Side-chain swaps in an antibody Fv against an Hsp90 activator-like domain

The surface this antibody Fv covers takes in one face of a helix, parts of several strands and the loops around them, mixing aromatic side chains with charges of both signs. It belongs to the Activator of Hsp90 ATPase homologue 1/2-like C-terminal domain-containing protein from Pseudomonadota. All structures and effects on binding described here are computed, and none has been measured.

Target sequence: MLTQPSLTLARRLKAPASKVFEAWTDPTKIVQWFGPGHTIGDSVKADMDVRVGGHFKINFSTDDGQSHQVGGKYLEVTPYQRLVFSWAWHSTPERVSQVTVVLREEGDVTLLTLTHDKFFDEAARDGHKRGWTGTLDKLEKFFA

Starting Fv: VH: QITLKESGPTLVKPTQTLTLTCTVSGFSLTWFAVHWIRQPPGKALEWLGVISVDGDTKYNAAFMSRLTITKDNSKNQVVLTMNNMDPVDTATYYCARQSHIFEHFAYWGQGTLVTVSS VL: DIQMTQSPSSLSASVGDRVTITCKASQDIGYKLAWYQQKPGKAPKLLIYDAYNRMTGVPDRFSGSGYGTDFTFTISSLQPEDIATYFCQQESGGIFTFGQGTKLEIK

Numbering runs sequentially along each chain rather than by an antibody scheme. In the starting model, heavy-chain CDR-H3 lies against target Pro36, Trp89 and His128, while CDR-H1 and CDR-H2 reach the helix between Lys129 and Asp137. The light chain covers the target around Gly65 to His68 and Ser91. Each step is made on the running best, which at first is this starting Fv.

1. With light-chain Asp50 to Thr, the binder is expected to bind far less tightly. In CDR-L2, the aspartate rests against target Ser91 and forms a hydrogen bond with it. Threonine is uncharged and branches close to the backbone, so it may be unable to stand in for the carboxylate. The variant cannot be placed reliably on the target, so this remains an inference. Asp50 stays.

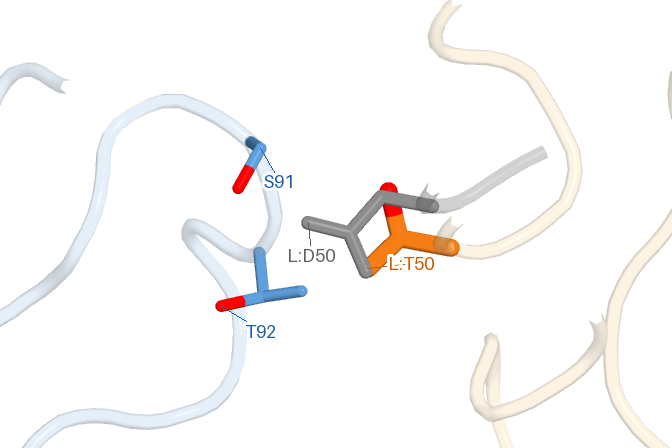
Light-chain Asp50 to Thr beside target Ser91 and Thr92, with the old side chain gray, the new one orange and target residues blue. In every panel, a dashed line is a polar contact in that particular model; only those that persist from model to model count as bonds in the text.

2. Heavy-chain Trp31 to Tyr comes with light-chain Gly30 to Ser, and in silico the affinity improves greatly over the running best. In CDR-H1, the tryptophan lay against target Gly37 and Gly134 and hydrogen-bonded to Asp137. Tyrosine keeps a bond to Asp137 and settles along the helix on Thr133, Gly134 and Asp137. In CDR-L1, serine adds a hydrogen bond to target Glu94 where glycine had no lasting partner. The smaller ring may suit the helix better, or the added serine hydroxyl may matter more, but neither swap is tested alone. Both are carried forward.

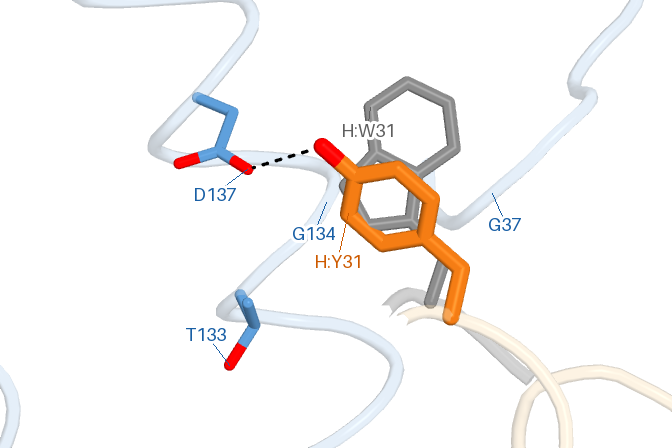
Heavy-chain Trp31 to Tyr with target Gly37, Thr133, Gly134 and Asp137.

3. Upon swapping heavy-chain Asp54 to Thr, the complex is predicted to form far less readily. This CDR-H2 aspartate makes a salt bridge with target Lys129, which a neutral threonine cannot do. Losing that charge pair is the likely cause, although the variant's model is too uncertain to read contacts from. The swap is dropped.

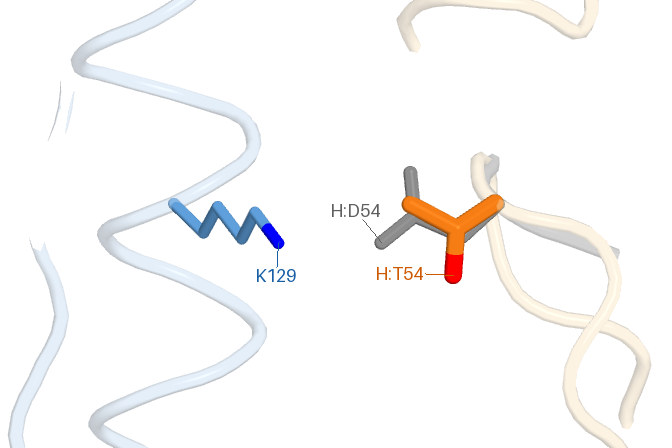
Heavy-chain Asp54 to Thr next to target Lys129.

4. For heavy-chain Gly26 to His together with heavy-chain Phe102 to Thr, the computed consequence is a large loss of binding. Gly26 only grazed target His38, and histidine finds no consistent contact. Phe102, in CDR-H3, lay against target His68 and Trp89, and threonine trades that packing for a hydrogen bond to Gln66. Nearby, heavy-chain Ile101 leaves target Gly127 and picks up Phe60 and His68, while heavy-chain His100 loses its backbone hydrogen bond to target Arg130. I suspect the missing aromatic ring, but the two swaps cannot be separated, and neither is kept.

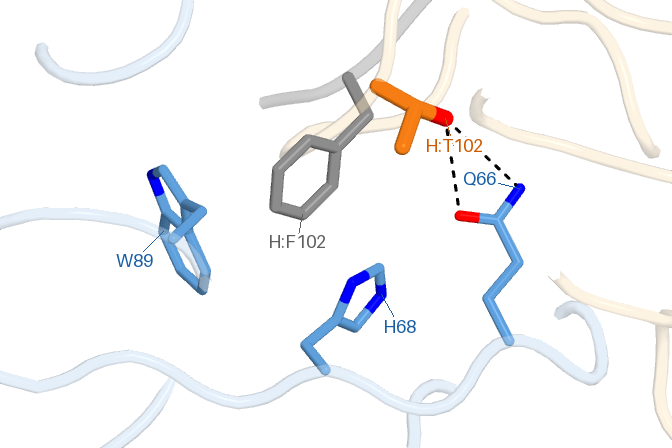
Heavy-chain Phe102 to Thr with target Gln66, His68 and Trp89.

5. The light-chain Lys32 to Glu variant is predicted to bind less strongly. The CDR-L1 lysine touches target Thr92 and sits close to Arg95, one positive charge beside another. Glutamate keeps the Thr92 contact and makes a salt bridge with Arg95, and a like-charge pairing between light-chain Glu91 and target Asp121 also disappears. All of that looks favorable, so the contacts do not explain the result. Lys32 stays.

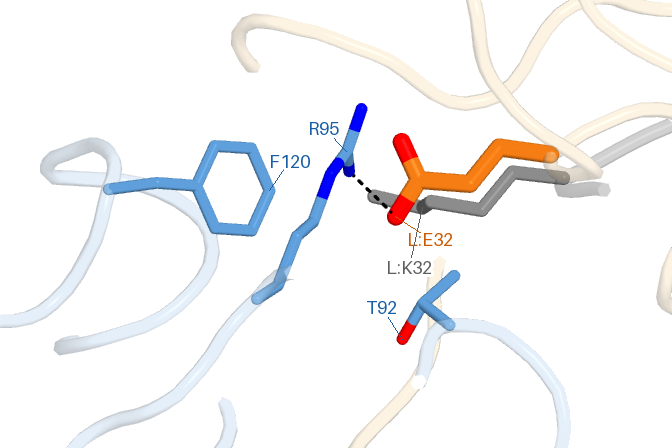
Light-chain Lys32 to Glu with target Thr92, Arg95 and Phe120.

6. The next swap is light-chain Lys32 to Ser, and the computed verdict is that it destabilizes binding. Serine removes the positive charge near target Arg95, but hardly reaches either that residue or Thr92. Since reversing the charge and removing it both fare worse, lysine may supply something, through its length or its charge, that outweighs the apparent repulsion. The running best is unchanged.

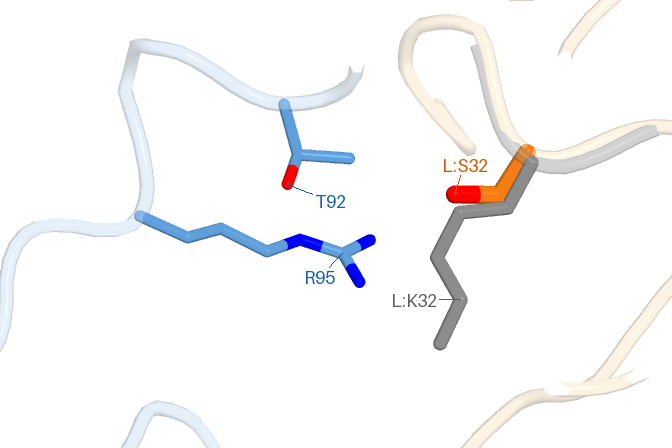
Light-chain Lys32 to Ser with target Thr92 and Arg95.

7. With light-chain Gly93 to Pro, much weaker binding is expected. The CDR-L3 glycine just brushes target Asp121 and Ala123, so there is little direct contact to lose, and the proline variant gives no trustworthy bound arrangement. Glycine allows backbone angles that proline forbids, so a distorted loop is a plausible reason. Gly93 is retained.

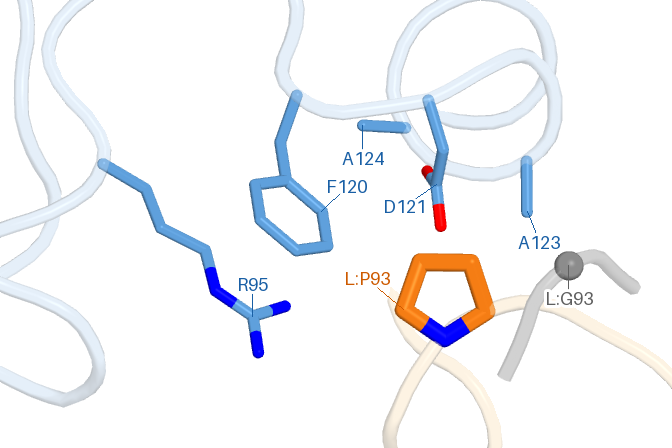
Light-chain Gly93 to Pro, laid onto the earlier design's pose, with target Arg95, Phe120, Asp121, Ala123 and Ala124.

8. In silico, the affinity of the light-chain Met55 to Phe variant declines sharply relative to the running best. The CDR-L2 methionine lies over target Gly65 and Gln66. Its flexible side chain can presumably adapt to this stretch in a way that a broad, rigid ring cannot, though the variant's position is too uncertain to confirm a clash. Met55 stays.

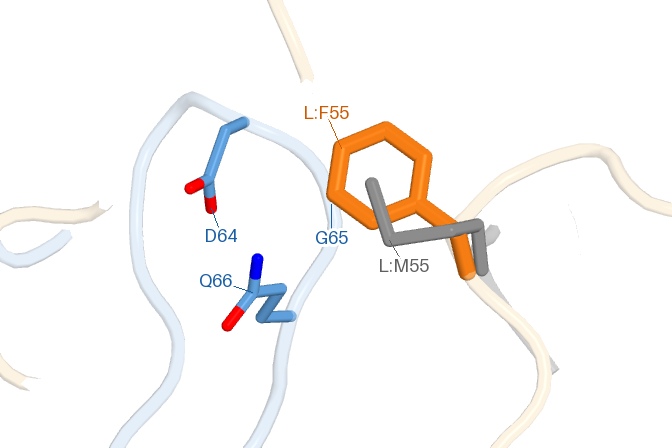
Light-chain Met55 to Phe, laid onto the earlier design's pose, with target Asp64, Gly65 and Gln66.

9. Upon swapping heavy-chain Ser52 to Glu, the modelled complex forms more readily. The CDR-H2 serine made no persistent contact, whereas the longer glutamate reaches target Arg130 and forms a salt bridge. It also comes near the negative charge of target Asp126, but the attraction apparently outweighs that cost. Glu52 joins the running best.

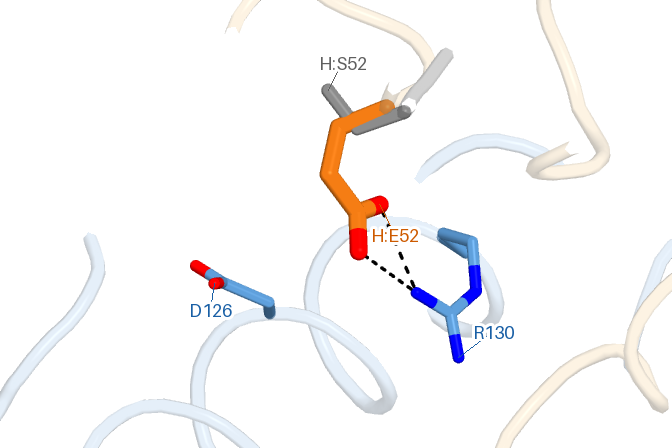
Heavy-chain Ser52 to Glu with target Asp126 and Arg130.

10. Combining heavy-chain Ile101 to Leu with light-chain Asp50 to Thr brings a large predicted loss in complex formation. Isoleucine was nestled among target Pro36, Trp89, Gly127, His128 and Gly131, and leucine keeps only Trp89. Light-chain Thr50 gives up target Ser91 and merely skims Thr92. The Fv shifts, so that heavy-chain Phe102 leaves target His68 and Trp89 and heavy-chain His104 loses its hydrogen bond to Gln66, while new contacts appear at target Gly37, Asp63 and Ala123. The threonine swap was already very costly alone in step 1, so leucine's share is unknown. Both are dropped.

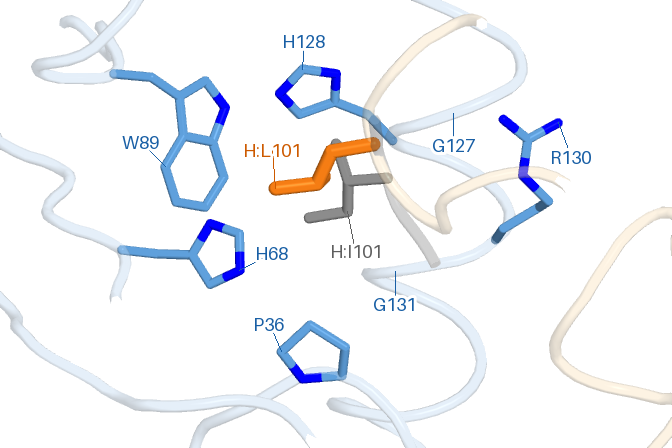
Heavy-chain Ile101 to Leu among target Pro36, Trp89, Gly127, His128 and Gly131.

11. The heavy-chain Phe27 to Tyr variant is predicted to bind about as strongly as the running best. In CDR-H1, tyrosine turns a glancing contact with target His38 into fuller packing. The ring is common to both residues, and the extra hydroxyl and closer contact seem to add little. Phe27 is kept.

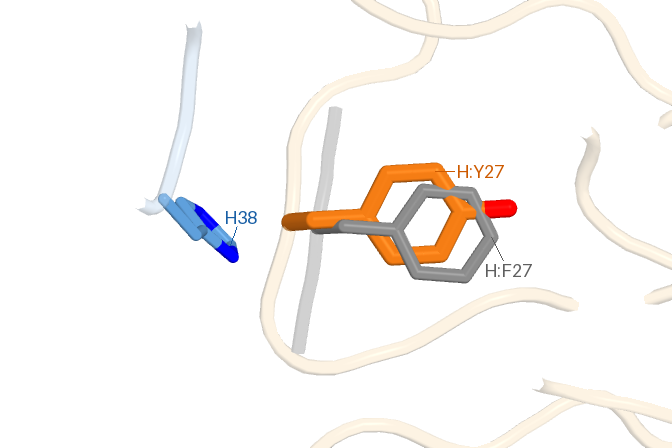
Heavy-chain Phe27 to Tyr beside target His38.

12. Heavy-chain His100 to Tyr is computed to be destabilizing for binding. Tyrosine preserves the histidine's contact with target Pro36 and its backbone hydrogen bond to Arg130, and adds packing against His38 and Gly131. Other heavy-chain residues gain contacts too, but its CDR-H3 neighbors give ground: Ile101 loses target Gly131, Phe102 loses target His68, and His104 loses its bond to target Gln66. The larger ring may crowd the loop, although the contacts alone do not settle this. His100 stays.

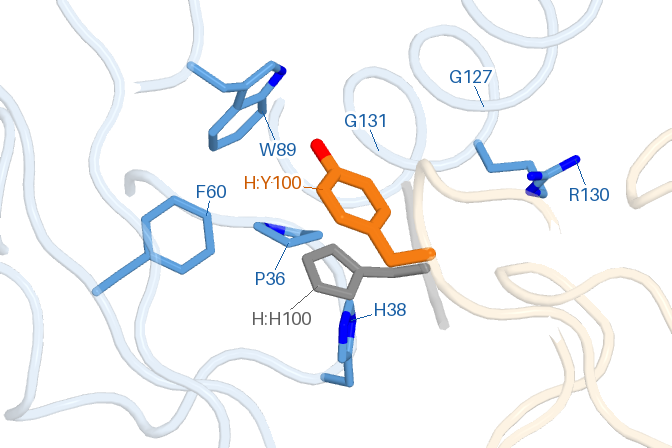
Heavy-chain His100 to Tyr with target Pro36, His38, Arg130 and Gly131.

13. With heavy-chain Ile101 to Phe, the binder is expected to bind more tightly. The ring keeps target Pro36, Trp89, His128 and Gly131, lets go of Gly127 and reaches Phe60, probably filling this aromatic-rich site more completely. Elsewhere, heavy-chain Ser28 gains a backbone hydrogen bond to target His38, and heavy-chain Ile2 and Tyr31 meet target Asp63 and Gly37, respectively. Heavy-chain Phe102, His104 and Ala106 lose their respective contacts with target His68, Gln66 and Asp64. The first two losses also occurred in step 12, so they are unlikely to decide an outcome by themselves. Phe101 is carried forward.

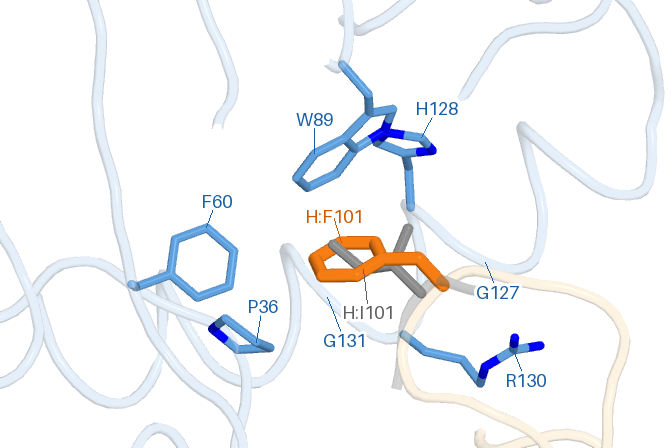
Heavy-chain Ile101 to Phe among target Pro36, Phe60, Trp89, His128 and Gly131.

14. When heavy-chain Phe32 to Tyr is paired with heavy-chain Tyr107 to Trp, the computed affinity falls far below that of the running best. Tyr32 stays on target His38 and adds a hydrogen bond to the Gly37 backbone. Trp107 still rests on target Asp64 but lacks the tyrosine's bond to the Asp63 backbone. Despite some new contacts elsewhere, heavy-chain His100 loses target Thr62 and Asp63, and heavy-chain Gln98 loses target Arg130. A disturbed polar network around Asp63 could account for the fall, but either swap might be responsible. Neither is kept.

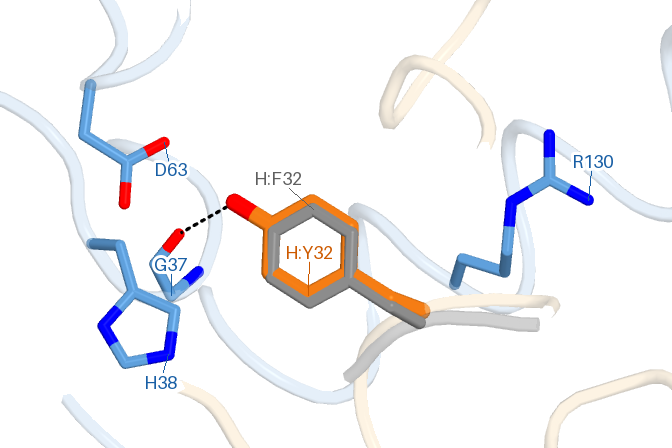
Heavy-chain Phe32 to Tyr with target Gly37, His38, Asp63 and Arg130.

The best design overall comes from step 13. It carries heavy-chain Trp31 to Tyr, Ser52 to Glu and Ile101 to Phe, plus light-chain Gly30 to Ser. It is predicted to bind far better than the starting Fv, and its interface is modelled with confidence.

Final Fv: VH: QITLKESGPTLVKPTQTLTLTCTVSGFSLTYFAVHWIRQPPGKALEWLGVIEVDGDTKYNAAFMSRLTITKDNSKNQVVLTMNNMDPVDTATYYCARQSHFFEHFAYWGQGTLVTVSS VL: DIQMTQSPSSLSASVGDRVTITCKASQDISYKLAWYQQKPGKAPKLLIYDAYNRMTGVPDRFSGSGYGTDFTFTISSLQPEDIATYFCQQESGGIFTFGQGTKLEIK

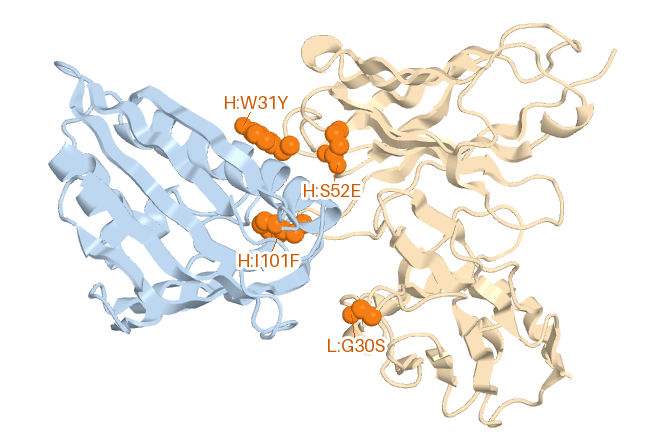
The whole final complex, with the target pale blue, the binder pale orange and the side chains that differ from the start as orange spheres.

Against this target, the predictions favor an aromatic center with polar partners around it. Heavy-chain position 101 does best with phenylalanine, set among target Pro36, Phe60, Trp89 and His128. Beside it, histidine is preferred to tyrosine at position 100, and Phe102 on target Trp89 looks worth keeping. Along the helix, acidic side chains at heavy-chain positions 52 and 54 pair with target Arg130 and Lys129. Heavy-chain Tyr31 and light-chain Ser30 are favored as a pair, hydrogen-bonding in the final model to target Asp137 and Arg95, respectively. Target Asp63 is held by heavy-chain Arg97, His100 and Tyr107, an arrangement probably best left intact.

In the light chain, the predictions favor keeping Lys32, which ends up in a salt bridge with target Asp121, along with Asp50, the flexible Met55 and Gly93. They argue against replacing the CDR-H2 or CDR-L2 aspartates tested here with threonine, putting rigid residues at light-chain positions 55 and 93, and trusting a swap simply because it adds a contact or relieves an apparent charge conflict.